The target is a YlbF family regulator from Lachnospiraceae, possibly a single domain of the full protein. Its site is a helical surface mixing hydrophobic, polar and charged side chains, and the binder is a 118-residue nanobody.

Target sequence: MVEGHMYRVAMDFIRGIKGSEEFREYKAGLERIQEEPDLYDKVNEFRKKNYMLQNAEDSEDYIERLEELDREFEDVRAIPMVDDFLAAELGFCRMMQEINQLVWEEIDFQ

Starting nanobody: QVQLQESGGGLVQPGGSLRLSCAASGFTLSKFVMSWVRQAPGEGREWVSSINNFGSMQYYADSVKGRFTIARDNVKNTLYLLMDSLKSDDTAVYYCARERGLNNYDSWGQGTQVTVSS

This is the structural model for those sequences.
């Protein structure tokens, strides 16, 4: 467990993240979609299938499988609530990636 | 060293299809938000599509929704853009880019030309 000074620094950092527009928009979108359990489950099913396809070692039919998956979830992604949530998620992902890259660069860890 | 190499562009008729590929070396694609960005002659860069490093979800500009599909093959460390129902407005050089943040990219490929013309 991180303790003392570094714990306080870490908590301030986390508080900063939670105070960001990106985090607040992501959380608001997530809360809205979670109020629709069937829809939320469908979005999570899509995530899982995407992950499995992207990491499949046998990719001979990759493009065909990708097109089939895209068609399967086309209607879900077209729902405005889902579209808004995914946009907010991307914004938060971008912020977190930028922070991670900044940490890596400033530590000069290489 | 970080390198991105686009391919698959060409001349196609309106309504046609193309598949762009982007081979990455020097880093693991799945650890970054990756994007396709295009630039038409005399225009600024236009974000086209991204795939995130969290949950592997895809995102699209309104101008390409329903027509383009971004994909990532983590085994081959390769990013794709499948383009269908192409229009003349899609004519541009398409770049594969590693994102640092919104509209902030830290690595680019050389680009591949897509031309949609009768």
């Amino acid at each position: 467990m991180v303790e003392g000074h570094m714990y306080r620094v870490a908590m301030d950092f986390i508080r900063g993240i939670k105070g960001s527009e990106e985090f607040r928009e992501y959380k608001a979108g997530l809360e809205r979609i979670q109020e629709e359990p069937d829809l939320y489950d469908k979005v999570n099913e899509f995530r899982k299938k995407n992950y499995m396809l992207q990491n499949a070692e046998d990719s001979e039919d990759y493009i065909e499988r990708l097109e089939e998956l895209d068609r399967e979830f086309e209607d879900v992604r077209a729902i405005p609530m889902v579209d808004d949530f995914l946009a907010a998620e991307l914004g938060f992902c971008r912020m977190m990636q930028e922070i991670n890259q900044l940490v890596w660069e400033e530590i000069d860890f290489q | 060293q970080v390198q991105l190499q686009e391919s698959g562009g060409g001349l196609v008729q309106p309504g046609g299809s193309l598949r762009l590929s982007c081979a990455a070396s020097g880093f693991t694609l799945s650890k970054f938000v990756m994007s396709w960005v295009r630039q038409a002659p005399g225009e600024g860069r236009e974000w086209v599509s991204s795939i995130n490093n969290f949950g592997s979800m895809q995102y699209y500009a309104d101008s390409v929704k329903g027509r383009f599909t971004i994909a990532r093959d983590n085994v081959k460390n390769t990013l794709y853009l499948l383009m269908d129902s192409l229009k003349s407005d899609d004519t541009a050089v398409y770049y594969c880019a590693r994102e640092r943040g919104l509209n902030n990219y830290d690595s680019w490929g050389q680009g591949t030309q897509v031309t949609v013309s009768s």

All structures and mutation effects come from computational prediction, and none is measured. Numbering runs sequentially along each chain, without an antibody scheme. Each design is made from the best one so far, called the template.

## Design 1: V33A

V33A shortens a CDR1 valine that rests against target Q97 and forms a backbone hydrogen bond with it. Against the target, the V33A form is predicted to perform far worse than the template. No reliable pose emerges, but alanine plausibly leaves too little side chain for packing.

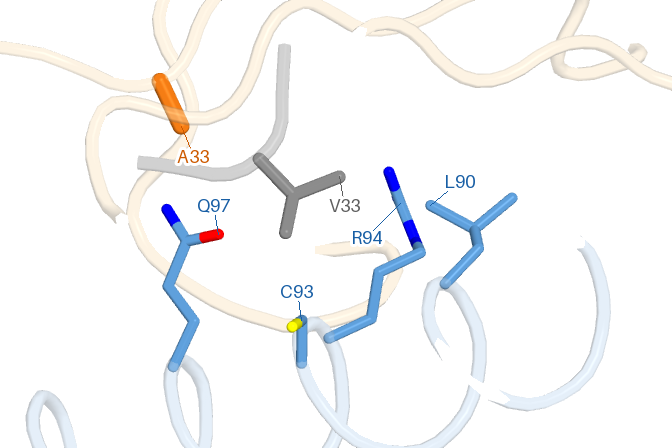
V33A with target L90, C93, R94 and Q97; close-ups show the old side chain in gray, the new in orange and target residues in blue. In every panel, a dashed line is a polar contact in that particular model; the description keeps to bonds found in a majority of the models.

## Design 2: Y59M

In CDR2, Y59M replaces a tyrosine that lies on target L86 and L90 and hydrogen-bonds to E89. Binding drops, according to the model. The complex is uncertain, although methionine lacks both the ring and the hydroxyl that probably support those contacts.

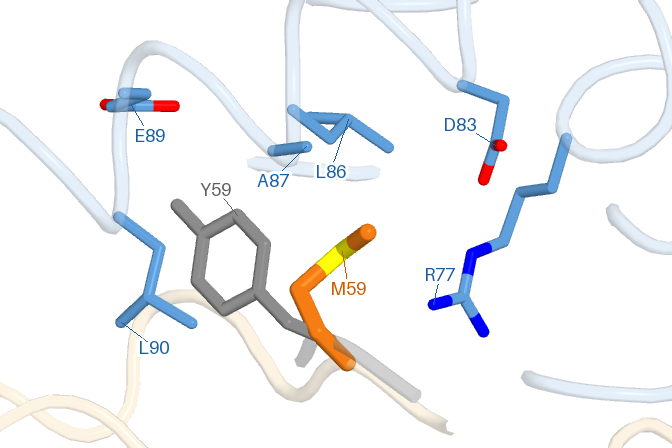
Y59M with target L86, E89 and L90.

## Design 3: Y59K

Y59K exchanges the same tyrosine, beside target L86, E89 and L90, for lysine. The mutant is expected to bind less avidly than the template. Its contacts cannot be assigned, but a positive charge near E89 appears to be no substitute for the aromatic side chain.

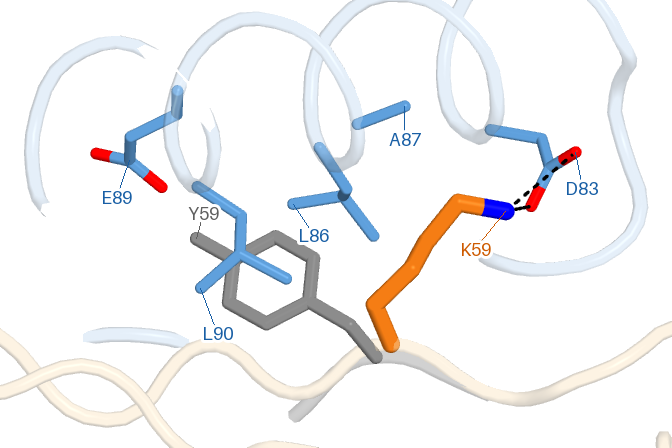
Y59K with target D83, L86, E89 and L90.

## Design 4: V33Y

V33Y puts a large aromatic residue where valine meets target Q97. Predicted binding goes down sharply. The model finds no dependable arrangement, possibly because the ring is too bulky to fit against the helix.

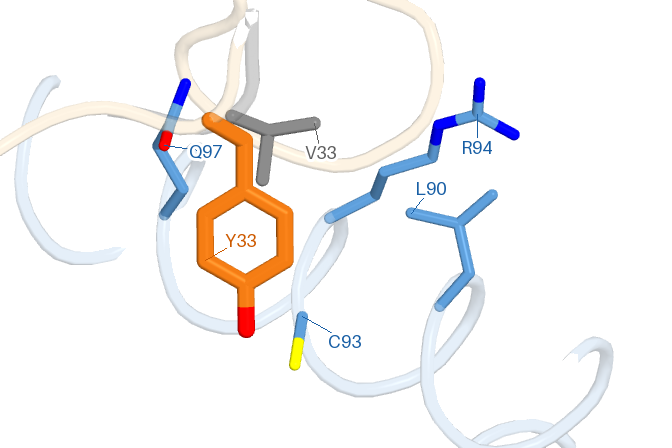
V33Y laid onto the template's pose, with target C93, R94 and Q97.

## Design 5: N53V and L102W

N53V replaces a CDR2 hydrogen-bond partner of target Q97, while L102W enlarges a CDR3 residue that leans on target R94. The pair likely makes the nanobody a looser binder than the template, by prediction. With no trustworthy pose, the lost polar group and the added bulk are both possible causes.

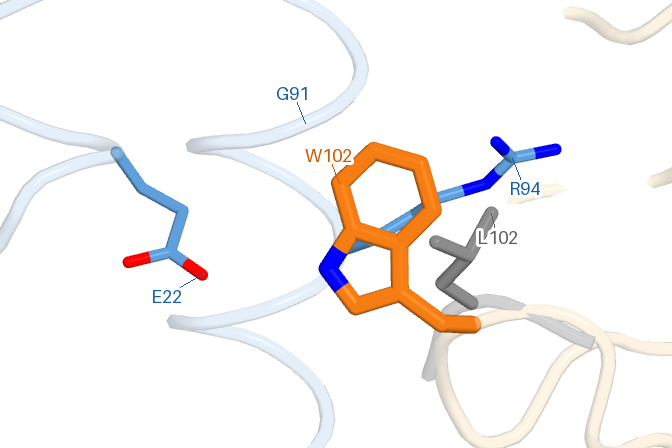
L102W with target E22, G91 and R94.

## Design 6: V33E

V33E introduces an acid in place of the valine next to target Q97. The change greatly decreases predicted affinity. The binding geometry is unresolved, but burying a carboxylate here may be costly even with target R94 nearby.

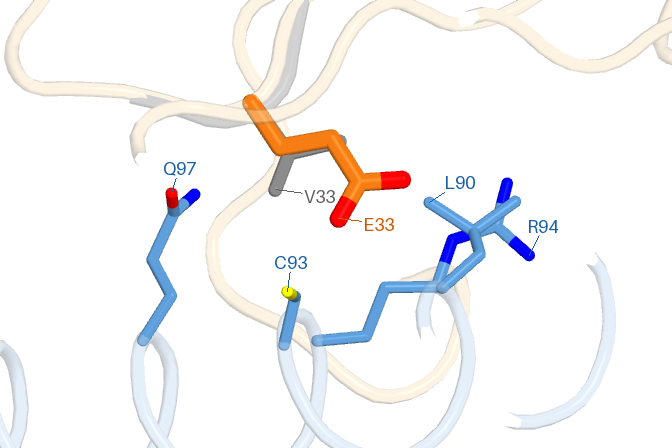
V33E laid onto the template's pose, with target C93, R94 and Q97.

## Design 7: S50L and M57N

S50L replaces a CDR2 serine that touches target L90 and hydrogen-bonds to R94. In the same loop, M57N replaces a methionine set against target F46, R47 and L86. This form is predicted to perform on a par with the template, which is retained.

Binder L50 keeps the L90 contact, while N57 touches L86 and hydrogen-bonds to E89. Binder Y59 loses its own bond to E89, and K65 its salt bridge to target D83. Gains and losses may roughly cancel.

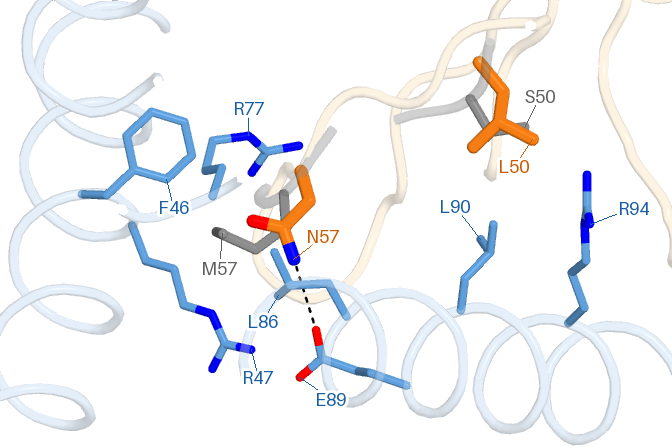
S50L and M57N with target F46, R47, L86, E89, L90 and R94.

## Design 8: V33I

V33I adds one carbon to the valine that contacts target Q97. Modelled binding rises greatly, and this design becomes the template. I33 packs against target C93 and R94, and binder framework residue W47 now meets target L90. Isoleucine probably fills space that valine and alanine leave open, without the bulk of tyrosine or the charge of glutamate.

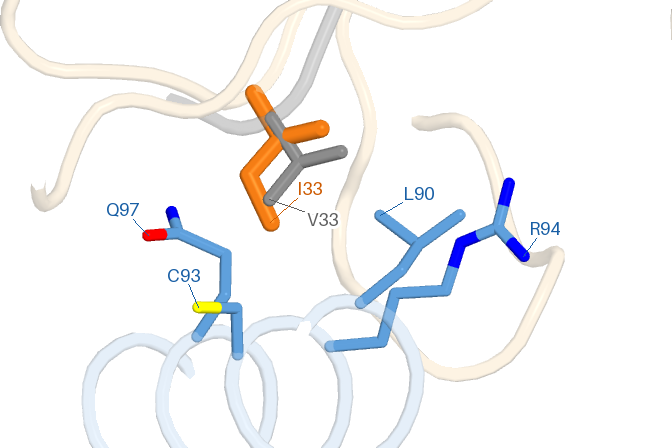
V33I with target L90, C93, R94 and Q97.

## Design 9: G55R

G55R places a long, basic side chain in CDR2, where glycine only grazes target R47. The mutant is expected to bind more avidly than the template and is carried forward. R55 merely brushes target N50 and Y51, while its neighbor S56 shifts its packing from target Y51 to Q54. These contacts do not explain the gain.

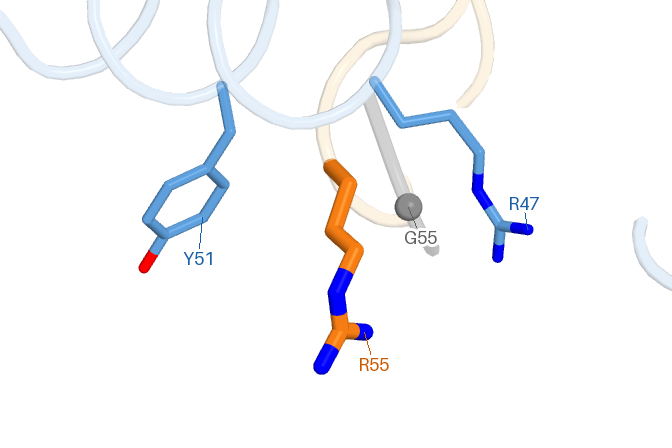
G55R with target R47 and Y51.

## Design 10: N53H and M57Q

N53H alters the asparagine bonded to target Q97, and M57Q the methionine lying on target F46 and R47. Computed binding goes down. H53 makes only glancing contact with target C93 and Q97, and Q57 rests on L86 instead. Binder F54 also leaves target C93 and M96. The lost hydrogen bond or the reduced packing could be responsible.

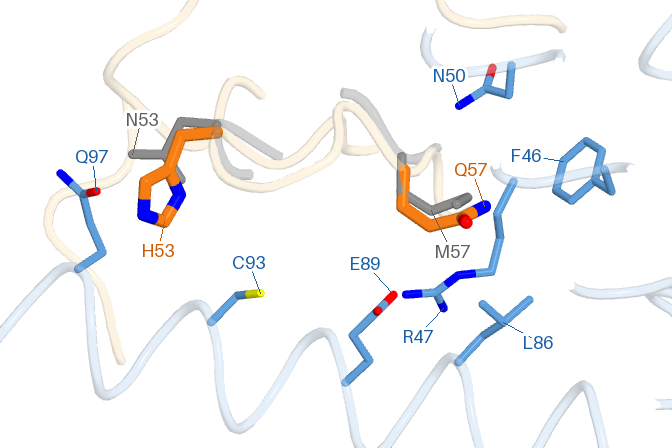
N53H and M57Q with target F46, R47, L86, C93 and Q97.

## Design 11: G101T

G101T adds a branched side chain in CDR3, where glycine lightly contacts target R94, Q97 and E98. The prediction is a much looser binder than the template. No convincing complex forms; the loop may need glycine's small size or backbone freedom.

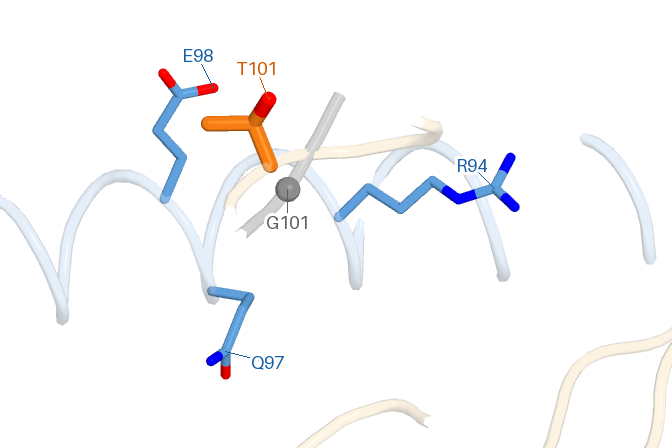
G101T laid onto the template's pose, with target R94, Q97 and E98.

## Design 12: N52W

N52W enlarges a CDR2 residue in marginal contact with target C93. The change strongly decreases computed affinity. W52 does pack against C93, but binder N53 loses its bond to target Q97, and F54 its contacts with target C93 and M96. The indole seems to gain its place by displacing its neighbors.

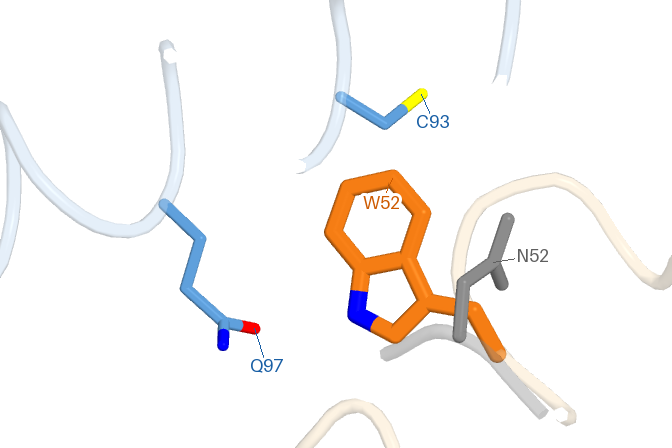
N52W with target C93 and Q97.

## Design 13: Y59G

Y59G removes the side chain that covers target L86, E89 and L90 and hydrogen-bonds to E89. This form performs worse than the template in the model. G59 scarcely reaches L90, and binder Q58 loses a backbone hydrogen bond to target R77. As with methionine and lysine, the likely cost is the loss of tyrosine's combined packing and hydrogen bonding.

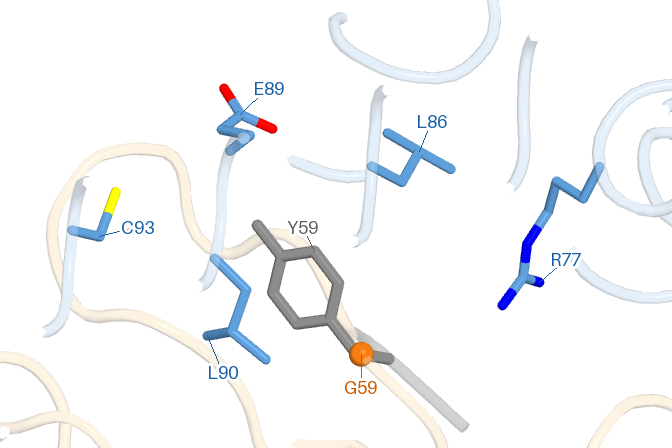
Y59G with target R77, L86, E89 and L90.

## Design 14: I51N and E99P

I51N changes a CDR2 residue that skims target Q54, and E99P removes a CDR3 salt bridge to target R94. Binding rises, according to the model, and both mutations enter the template.

N51 has no consistent target contact, whereas P99 sits against R94 and forms a backbone hydrogen bond to Q97. Binder F32 gains packing with target Q97 and Q101, and I33 a backbone bond to Q97, although binder N53 and F54 lose contacts. Proline may steady CDR3 against the helix, but neither mutation is tested alone.

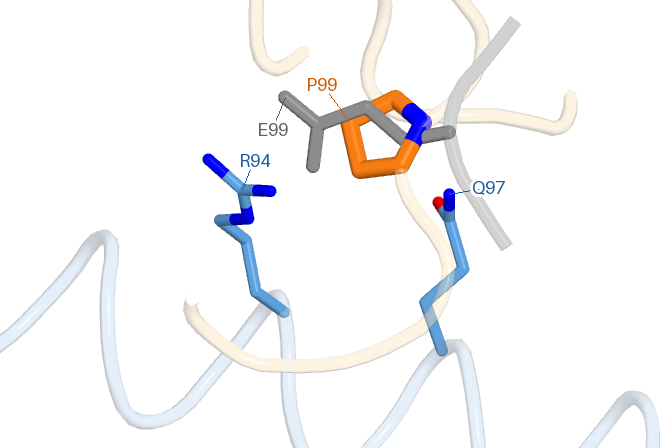
E99P with target R94 and Q97.

## Design 15: S50R

S50R substitutes arginine for the small serine touching target L90. The mutant is expected to bind far less avidly than the template. Its placement is uncertain. Since leucine is tolerated here alongside M57N, arginine's length or its charge near target R94 may be the problem.

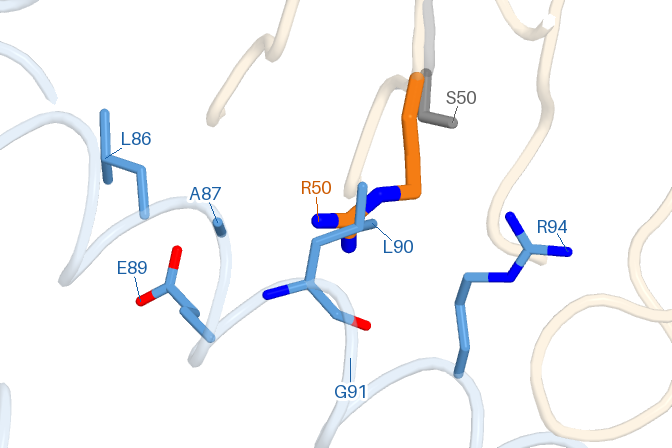
S50R laid onto the template's pose, with target E89, L90 and R94.

## Design 16: I33Y

I33Y replaces the isoleucine nestled among target C93, R94 and Q97. Predicted binding goes down steeply. As with V33Y, the model settles on no clear pose, again suggesting too little room for a ring.

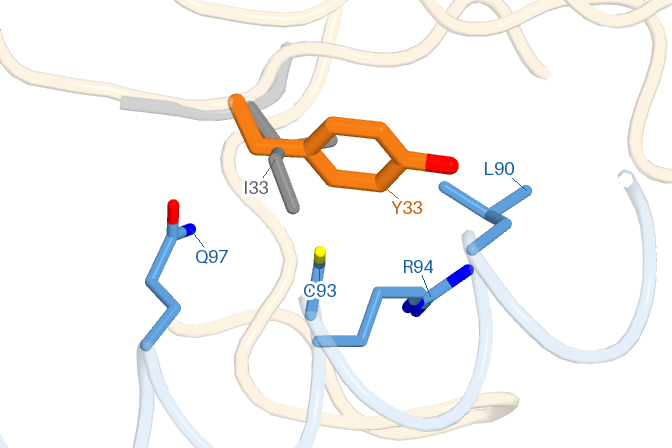
I33Y laid onto the template's pose, with target C93, R94 and Q97.

## Design 17: F32L and Y59D

F32L removes a CDR1 ring lying on target Q97 and Q101, and Y59D replaces the tyrosine engaging target L86, E89 and L90. Together they are predicted to make a much looser binder than the template. No reliable contacts are available. Aspartate could repel E89 and leucine could pack less well, but their effects cannot be separated.

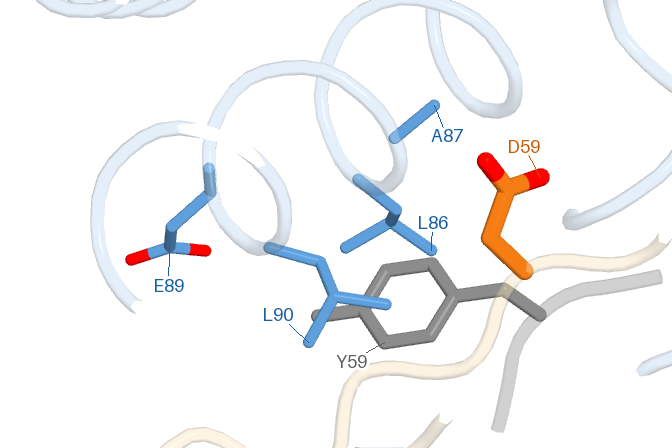
Y59D with target L86, E89 and L90.

## Overall best design and target preferences

Design 14 ranks highest. It carries V33I, I51N, G55R and E99P, has a confidently modelled interface, and is predicted to bind far better than the starting nanobody.

Final nanobody: QVQLQESGGGLVQPGGSLRLSCAASGFTLSKFIMSWVRQAPGEGREWVSSNNNFRSMQYYADSVKGRFTIARDNVKNTLYLLMDSLKSDDTAVYYCARPRGLNNYDSWGQGTQVTVSS

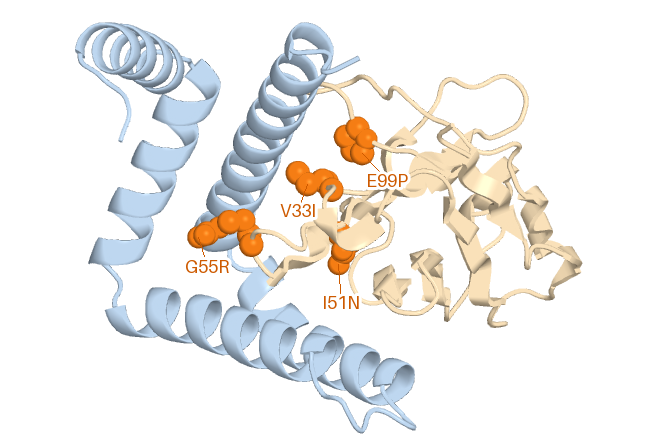
The whole final complex, with the target pale blue, the binder pale orange and side chains that differ from the start as orange spheres.

The predictions favor close-fitting side chains along the target helix from L86 to E105. Binder position 33 does best with a medium-sized branched hydrophobe, isoleucine, against target C93, R94 and Q97. Position 59 prefers tyrosine, which covers target L86 and L90 while bonding to E89. Proline at 99 is favored together with asparagine at 51, as is glycine at 101. Arginine is favored at 55, and in the final model it forms a salt bridge with target E89.

Other modelled contacts support the interface, though no single mutation tests them. Binder F32 lies on target Q97 and Q101, and M57 meets target F46, R47, F73 and L86. Binder K65 and R100 pair with target D83 and E105, respectively.

The predictions argue against very small, acidic or aromatic residues at binder position 33, and against giving up Y59. They also disfavor arginine at 50, tryptophan at 52 and threonine at 101, where smaller side chains appear to fit this helical surface better.